Fitting a nanobody to the toxin RelE

A binder for this site on RelE, an addiction module toxin from Alphaproteobacteria, has a mixed surface to satisfy. Nonpolar side chains on a helix lie beside a strand, and acidic and basic residues surround both. The problem is to cover the nonpolar parts without leaving polar groups stripped of water and unpaired.

The target sequence is: MQTVIETAHFLRRADASGMTEADRAALVTMIARHPDAGDVIAGTGGVRKVRFGAEGRGKSGSHRVITFFTGPDLPVFLITIYSKGEKANLSKAERNDLAKLTKILVETYRAKVRPLRAVE

The starting binder is a nanobody (VHH): EVQLVESGGGLVQPGRSLTLSCAASGFTVSDNFMGWYRQAPGKQRELVAAIDRGLIYYADSVKGRFTISRDNAKNSIYLQMNSLRPEDTALYYCARWEKRGSSLFAGVWGQGTQVTVSS

In silico complex, binder last:
Amino acid sequence: MQTVIETAHFLRRADASGMTEADRAALVTMIARHPDAGDVIAGTGGVRKVRFGAEGRGKSGSHRVITFFTGPDLPVFLITIYSKGEKANLSKAERNDLAKLTKILVETYRAKVRPLRAVE
Amino acid sequence: EVQLVESGGGLVQPGRSLTLSCAASGFTVSDNFMGWYRQAPGKQRELVAAIDRGLIYYADSVKGRFTISRDNAKNSIYLQMNSLRPEDTALYYCARWEKRGSSLFAGVWGQGTQVTVSS
């Protein structure tokens, strides 16, 4: 299973969207099992949109999660979340901002990989 | 054929206990993220407890009263429900989480077992 990192922005958005602790734990677990889930958003350097829900239907079961996954050597990042009725697609400006953010995340977490390993 | 069959529901008095069982066929429960959901009349279905390998999750409303467990030899999961309250009255479902295309959700469901807690 892949390591998953919940960004501060994601956590605020999850709270605002009414996700329970159990729902959020289920999301994190499923992303860790399937880090490549969702559709790649063109021009973002690896950002994906994942549909998430208990049945894939209804008000409480229809969320979109924006993730960033580059491969097994880095964590999967949970960037943001919204309900399907809130937003259909990301704007060009939002996609450009995500491309910049992904560069920063790669640089930041690549530098931390060795310090995070356990010392034997 | 993938199938989930719940059992163990019934009518009980408040403060008593029940154990629900979910027998799986067509797949191995230990390889999958499994959960118990419940749906009370007029309410949306909610996640009550889930198990993935050694990781266990509970809804806040049931922490300390309910215990999920897995028996790999019987290919089954269980929900031990202690200190039952009238608000625990619901139809209880077992579910398997899955990836389906670009979506992640609980996609395999049993038919459910009724739990009724009344004085």

Numbering runs sequentially along each chain and follows no antibody scheme. All structures and binding effects here are computed, and would need experiments to confirm them. Each mutant is compared with its parent sequence, the best design up to that point.

We begin with Lys99Gln and Ala106Tyr in the binder's CDR3 loop. Lys99 rests against target His34 and Ala37, while Ala106 grazes target Gly53, Ala54 and Glu55. If both substitutions are applied, predicted binding falls sharply, so the parent stays. No reliable pose emerges, and either the lost charge or the added bulk could be responsible.

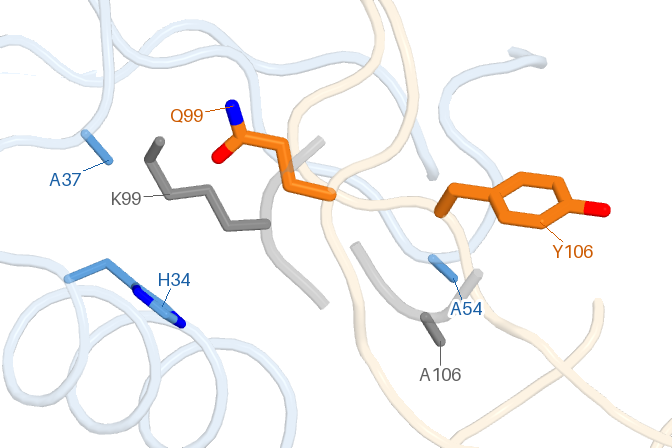
Lys99Gln and Ala106Tyr laid onto the parent pose near target His34, Ala37 and Ala54, with old side chains gray, new ones orange and target residues blue. In every panel, a dashed line is a polar contact in that particular model; the text goes by what most predictions agree on, which may be fewer bonds.

Lys99Arg changes the same lysine, alongside Ser103Gly at a serine that brushes target Arg51. With this pair, the modelled hold tightens greatly, and the mutant becomes the parent sequence. Arg99 keeps the lysine's contacts and adds a salt bridge to target Asp36 and a hydrogen bond to its backbone. Gly103 remains peripheral, but binder Arg100 gains a salt bridge with target Glu55, and binder Phe105 settles against target Arg51 and Phe52. Arginine's broad, hydrogen-donating head plausibly suits the aspartate, and glycine may let the loop adjust, though their shares cannot be separated.

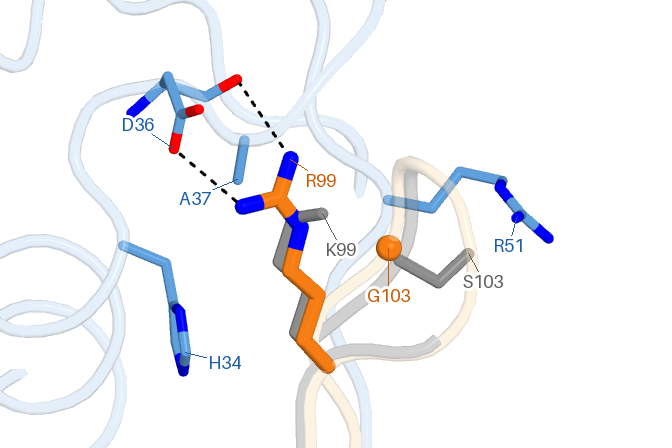
Lys99Arg and Ser103Gly with target His34, Asp36, Ala37 and Arg51.

Next come Asp52Tyr in CDR2 and Arg99Asn. Binder Asp52 touches target Thr29 and pairs with target Arg33, while Arg99 pairs with target Asp36. The resulting complex is predicted to be much looser than the parent's. Its geometry is uncertain, but removing the charged partners of both target residues is a likely cause.

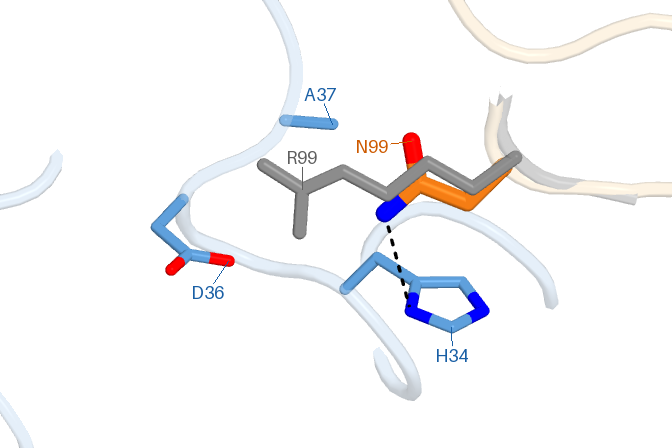
Arg99Asn with target His34, Asp36 and Ala37.

Ala106Ile and Gly107Lys alter neighbors in CDR3. Ala106 now forms backbone hydrogen bonds with target Gly53 and Glu55 and leans on Ala54, while Gly107 just reaches target Glu55. The computed effect is a large reduction in target engagement. The binder cannot be placed with confidence; larger side chains may crowd the spot where the backbones meet.

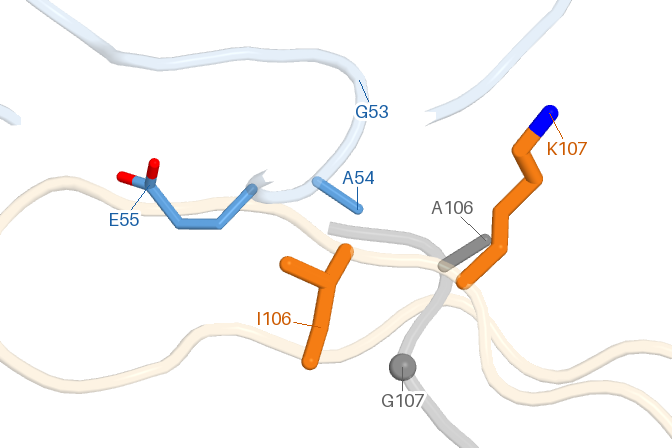
Ala106Ile and Gly107Lys with target Gly53, Ala54 and Glu55.

Phe33Leu in CDR1 is paired with Gly107Ala. Phe33 lies on the target helix at Ala26, Thr29 and Met30, and Gly107 skims target Glu55. Carrying both, the binder forms a stronger predicted interaction, and this mutant becomes the parent. Leu33 covers the same helix residues, and Ala107 still hardly meets the target, so the contacts do not explain the gain. Leucine may fit the helix more comfortably, or alanine may steady the loop.

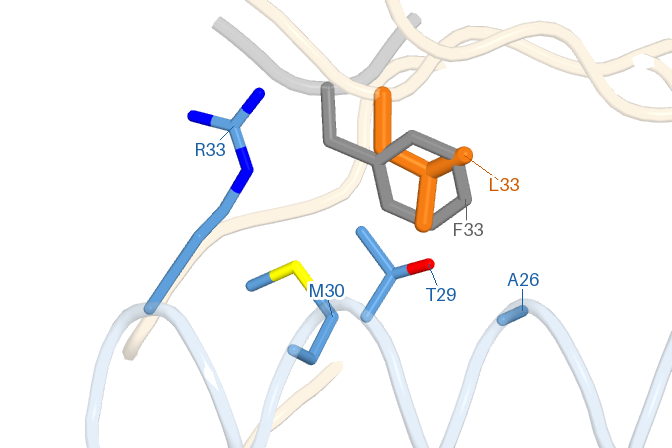
Phe33Leu with target Ala26, Thr29, Met30 and Arg33.

Now consider Asp31Ser with Trp97Phe. Binder Asp31 makes a backbone hydrogen bond to target Arg33, and Trp97 spans target Ala26, Met30, Phe52 and Gly53. If these substitutions are made, binding is expected to drop steeply. There is no dependable structure to inspect, but the smaller ring may fail to bridge helix and strand as tryptophan does.

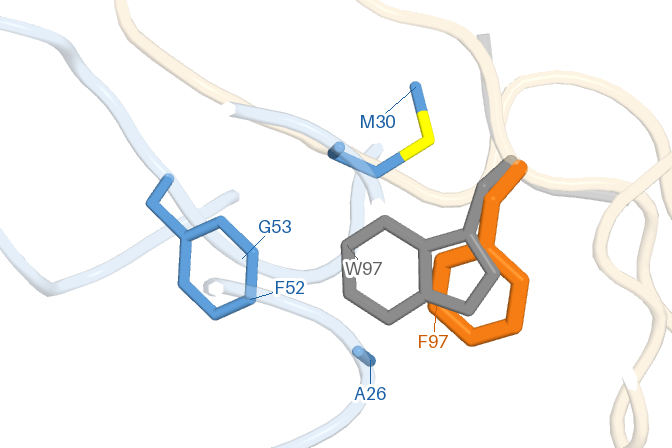
Trp97Phe laid onto the parent pose near target Ala26, Met30, Phe52 and Gly53.

Arg53Met and Leu104Trp follow. Binder Arg53 sits near the similarly charged target Arg33. Leu104 nestles among target Met30, Ile31, His34, Ala37 and Val50, its backbone bonded to that of target Arg51 and Gly53. With these substitutions, the predicted hold loosens greatly, and no clear pose remains. Tryptophan may overfill the leucine's pocket, outweighing any relief of charge repulsion.

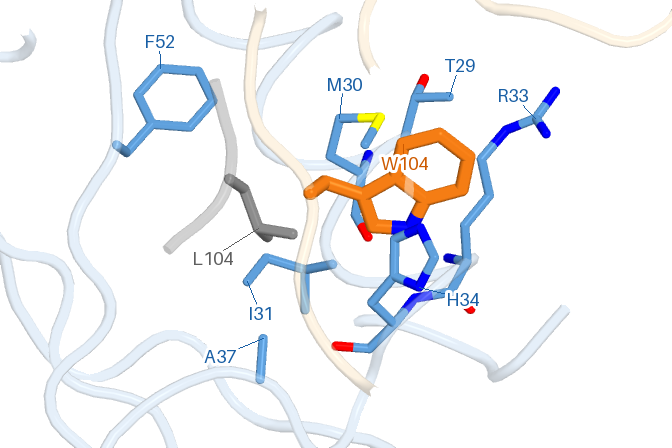
Leu104Trp laid onto the parent pose near target Met30, Ile31, His34, Ala37 and Phe52.

Another mutant joins Gly103Gln to Leu104Tyr, changing the glycine beside target Arg51 and the leucine in the pocket. The modelled complex is likely far looser than the parent's, and its arrangement is unresolved. Tyrosine would bring a rigid ring and a hydroxyl into mostly nonpolar surroundings, while glutamine could restrict the loop's turn.

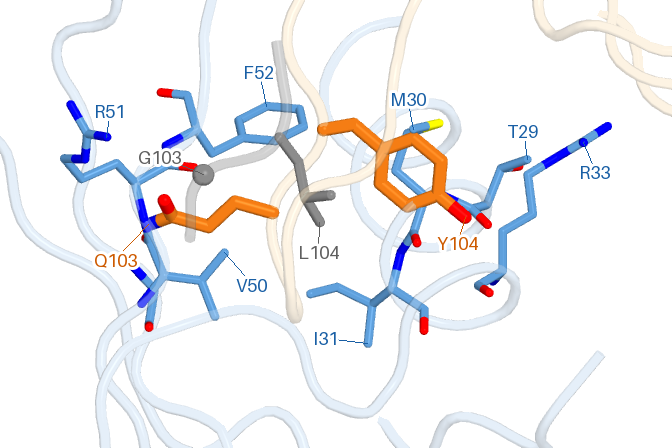
Leu104Tyr and Gly103Gln laid onto the parent pose near target Met30, Ile31, Val50, Arg51 and Phe52.

Tyr57Phe and Ser102Gly each remove a hydroxyl from the binder. Tyr57 lies against target Ala22 and Ala25, while Ser102 bonds to the backbone of target Gly38 and to Asp39. Computed engagement is comparable to that of the parent, which is kept. Phe57 contacts target Ala25 and Ala26, Gly102 retains only glancing contacts, and binder Trp97 loses touch with target Phe52 and Gly53. Either the lost interactions contribute little, or something offsets them.

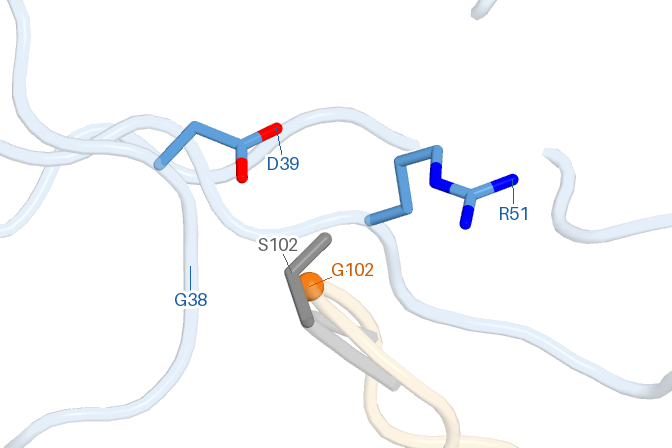
Ser102Gly with target Gly38, Asp39 and Arg51.

Tyr57Phe is then combined with Ala107Asn. In the parent, the tyrosine covers target Ala22 and Ala25, and the alanine grazes target Glu55. Carrying this pair, the binder forms a predicted interaction that roughly matches the parent's, and neither change is adopted. Phe57 rests on target Ala25, and Asn107 stays at the fringe. The tyrosine hydroxyl appears dispensable, as makes sense opposite alanines.

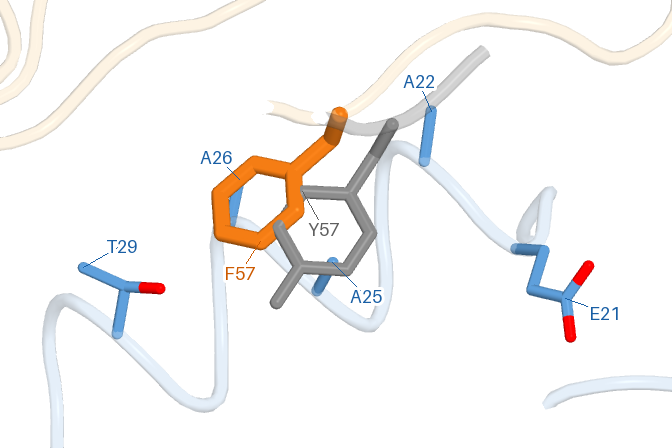
Tyr57Phe with target Glu21, Ala22, Ala25, Ala26 and Thr29.

Leu104Thr and Ala106His change the binder's pocket leucine and the alanine whose backbone pairs with target Gly53 and Glu55. If both are applied, predicted binding goes down by a wide margin. Without a trustworthy pose, we can only infer that threonine underfills the pocket, that histidine disturbs the backbone pairing, or both.

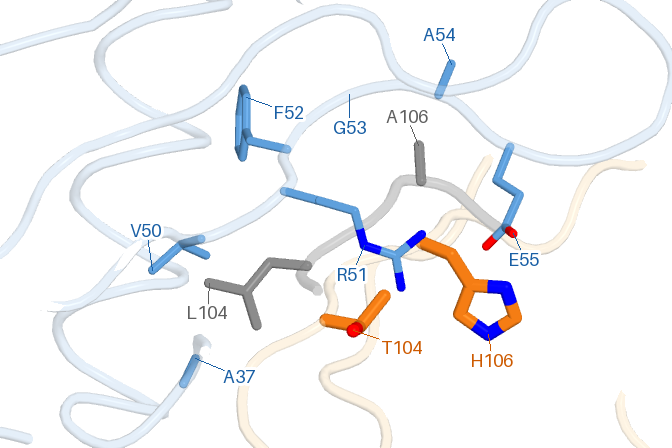
Leu104Thr and Ala106His laid onto the parent pose near target Ala37 and Val50 through Glu55.

Asp31Ser returns with Gly103Ser, which restores a starting residue. Asp31 has its backbone hydrogen bond to target Arg33, and Gly103 lightly touches target Arg51. With these serines, the modelled hold loosens. Both keep their predecessors' contacts, leaving the loss unexplained, although glycine's flexibility may matter. Because a pose survives here with Ser31, Trp97Phe looks the likelier cause of the steep drop when those two came together.

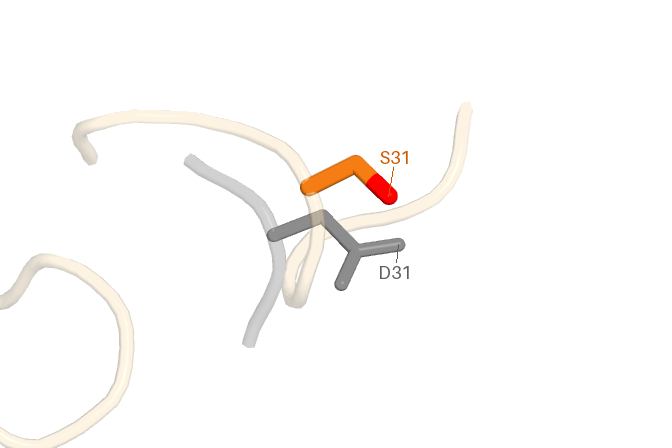
Asp31Ser, with no target residue close enough to be drawn.

Tyr57Lys and Trp97Met replace two binder aromatics, the first on target Ala22 and Ala25, the second across target Ala26, Met30, Phe52 and Gly53. This complex is predicted to be much looser than the parent's, with no settled geometry. Methionine lacks tryptophan's broad, flat face, and lysine may be a poor partner for an alanine patch.

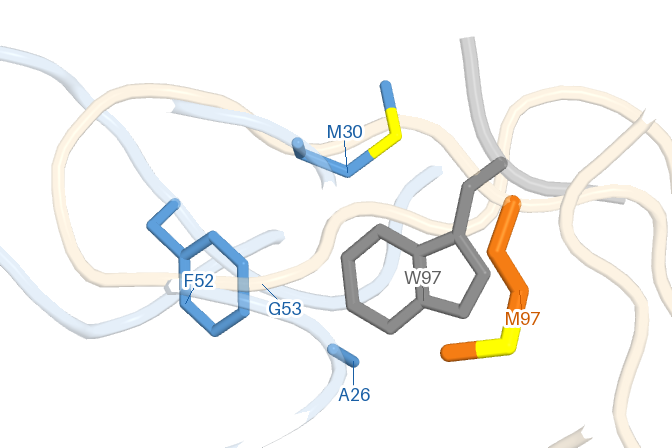
Trp97Met laid onto the parent pose near target Ala26, Met30, Phe52 and Gly53.

Asn32Asp and Tyr58Trp act at the rim, where binder Asn32 only brushes target Arg33 and Tyr58 only brushes target Ala22. Their computed effect is greatly reduced engagement, and the binder finds no convincing placement. Such faint contacts do not account for this; the substitutions might instead disturb the shape of the binder's own loops.

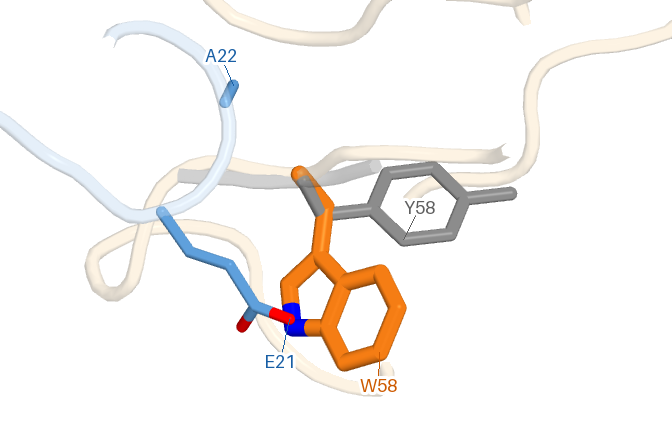
Tyr58Trp laid onto the parent pose near target Glu21 and Ala22.

Leu104Gln and Phe105Asn put amides into CDR3. Leu104 occupies its pocket, and Phe105 lies across target Arg51, Phe52, Gly53, Glu55 and Gly61. Carrying both, the binder is expected to interact far more weakly than the parent. The new contacts are uncertain, but amides are costly to bury without hydrogen-bond partners and probably cannot replace this nonpolar packing.

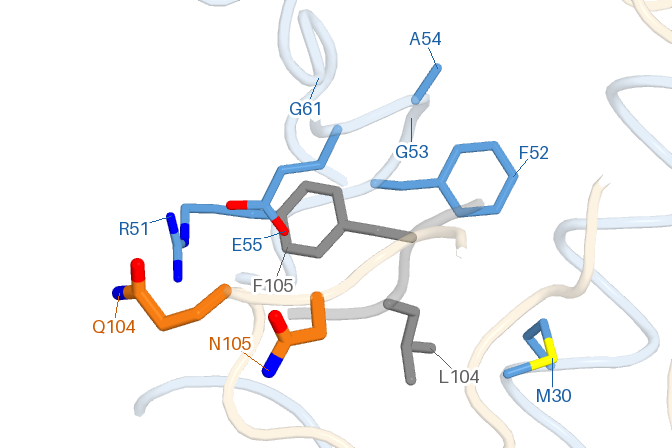
Leu104Gln and Phe105Asn laid onto the parent pose near target Met30, Arg51 through Glu55, and Gly61.

Tyr57Asn and Leu104Phe change the binder's ring on target Ala22 and Ala25 and its leucine between helix and strand. If they are introduced, predicted binding declines severely, leaving no reliable pose. Phenylalanine is nonpolar, so the pocket may select for shape too, though losing the ring at binder position 57 could also be responsible.

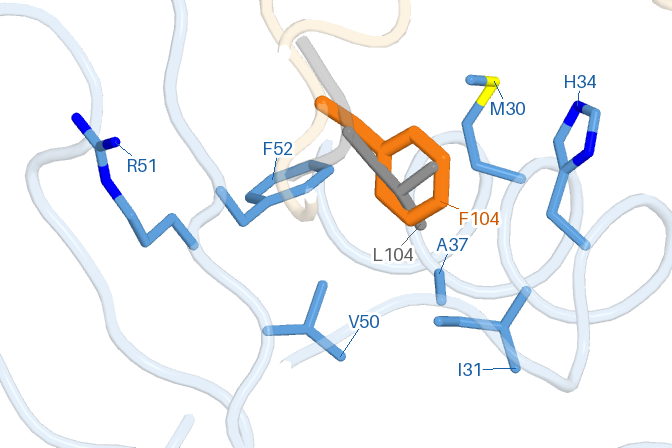
Leu104Phe with target Met30, Ile31, His34, Ala37 and Val50 through Phe52.

Arg53Lys and Arg100Phe replace two binder arginines. Arg53 is near target Arg33, and Arg100, in this parent, only skirts target Arg51 and Glu55. With this pair, the modelled hold loosens markedly and the pose becomes doubtful. The contacts offer little explanation, although Arg100 may help through its attraction to target Glu55 or by supporting the loop.

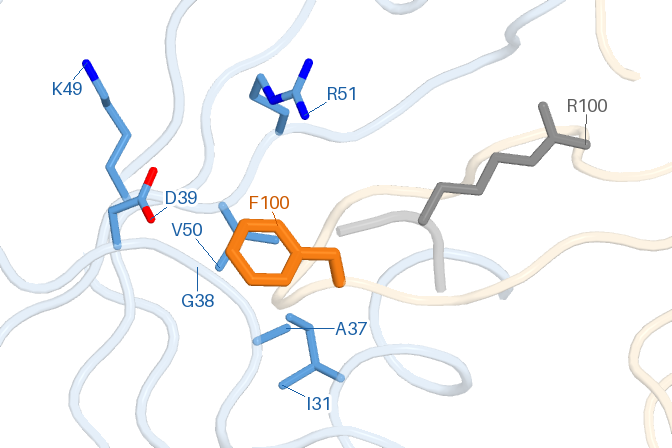
Arg100Phe laid onto the parent pose near target Ala37 through Asp39 and Lys49 through Arg51.

Arg99Gln comes with Ala106Pro. Binder Arg99 contacts target His34 and Ala37 and pairs with Asp36, while Ala106 bonds to the target backbone at Gly53 and Glu55. Predicted engagement is far below the parent's, with no well-defined complex. Glutamine cannot form a salt bridge and proline has no backbone amide hydrogen to donate, so either could explain the loss.

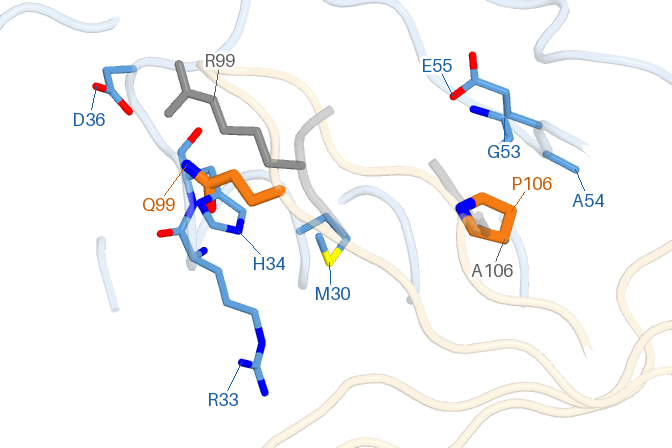
Arg99Gln and Ala106Pro laid onto the parent pose near target His34, Asp36 and Gly53 through Glu55.

The best design overall carries Phe33Leu, Lys99Arg, Ser103Gly and Gly107Ala. It has a confidently modelled interface and is predicted to bind far better than the starting nanobody.

Its sequence is: EVQLVESGGGLVQPGRSLTLSCAASGFTVSDNLMGWYRQAPGKQRELVAAIDRGLIYYADSVKGRFTISRDNAKNSIYLQMNSLRPEDTALYYCARWERRGSGLFAAVWGQGTQVTVSS

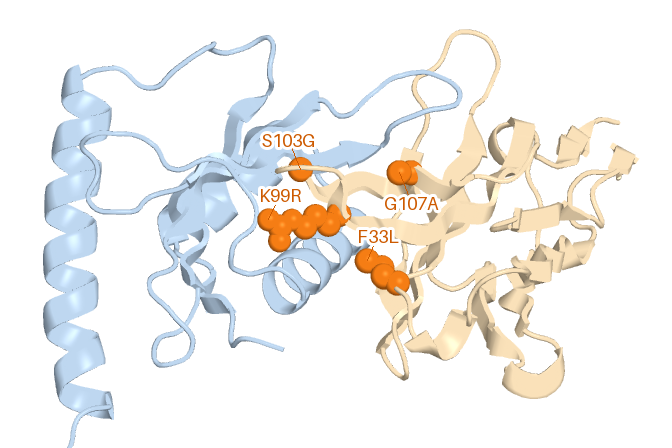
The whole final complex, with the target pale blue, the binder pale orange and the side chains that differ from the start as orange spheres.

Against this target, the predictions favor a CDR3 that pairs its backbone with the target from Arg51 to Glu55 and fills the adjoining nonpolar surface. On the binder, that means a leucine at 104, broad aromatics at Trp97 and Phe105, and a small residue with a free backbone amide at 106. They also favor binder Arg99 opposite target Asp36, binder Asp52 opposite target Arg33, and binder Leu33 on the helix, with glycine at 103 and alanine at 107. There is some latitude in the binder for phenylalanine at 57, glycine at 102 and asparagine at 107.

The predictions disfavor aromatic or polar replacements for binder Leu104, smaller side chains at 97, neutral amides at 99, and bulk or proline at 106, and they warn that lightly contacting positions are not necessarily free to change. Since every mutant carries two substitutions, these preferences are inferences, firmest where several different mutants agree.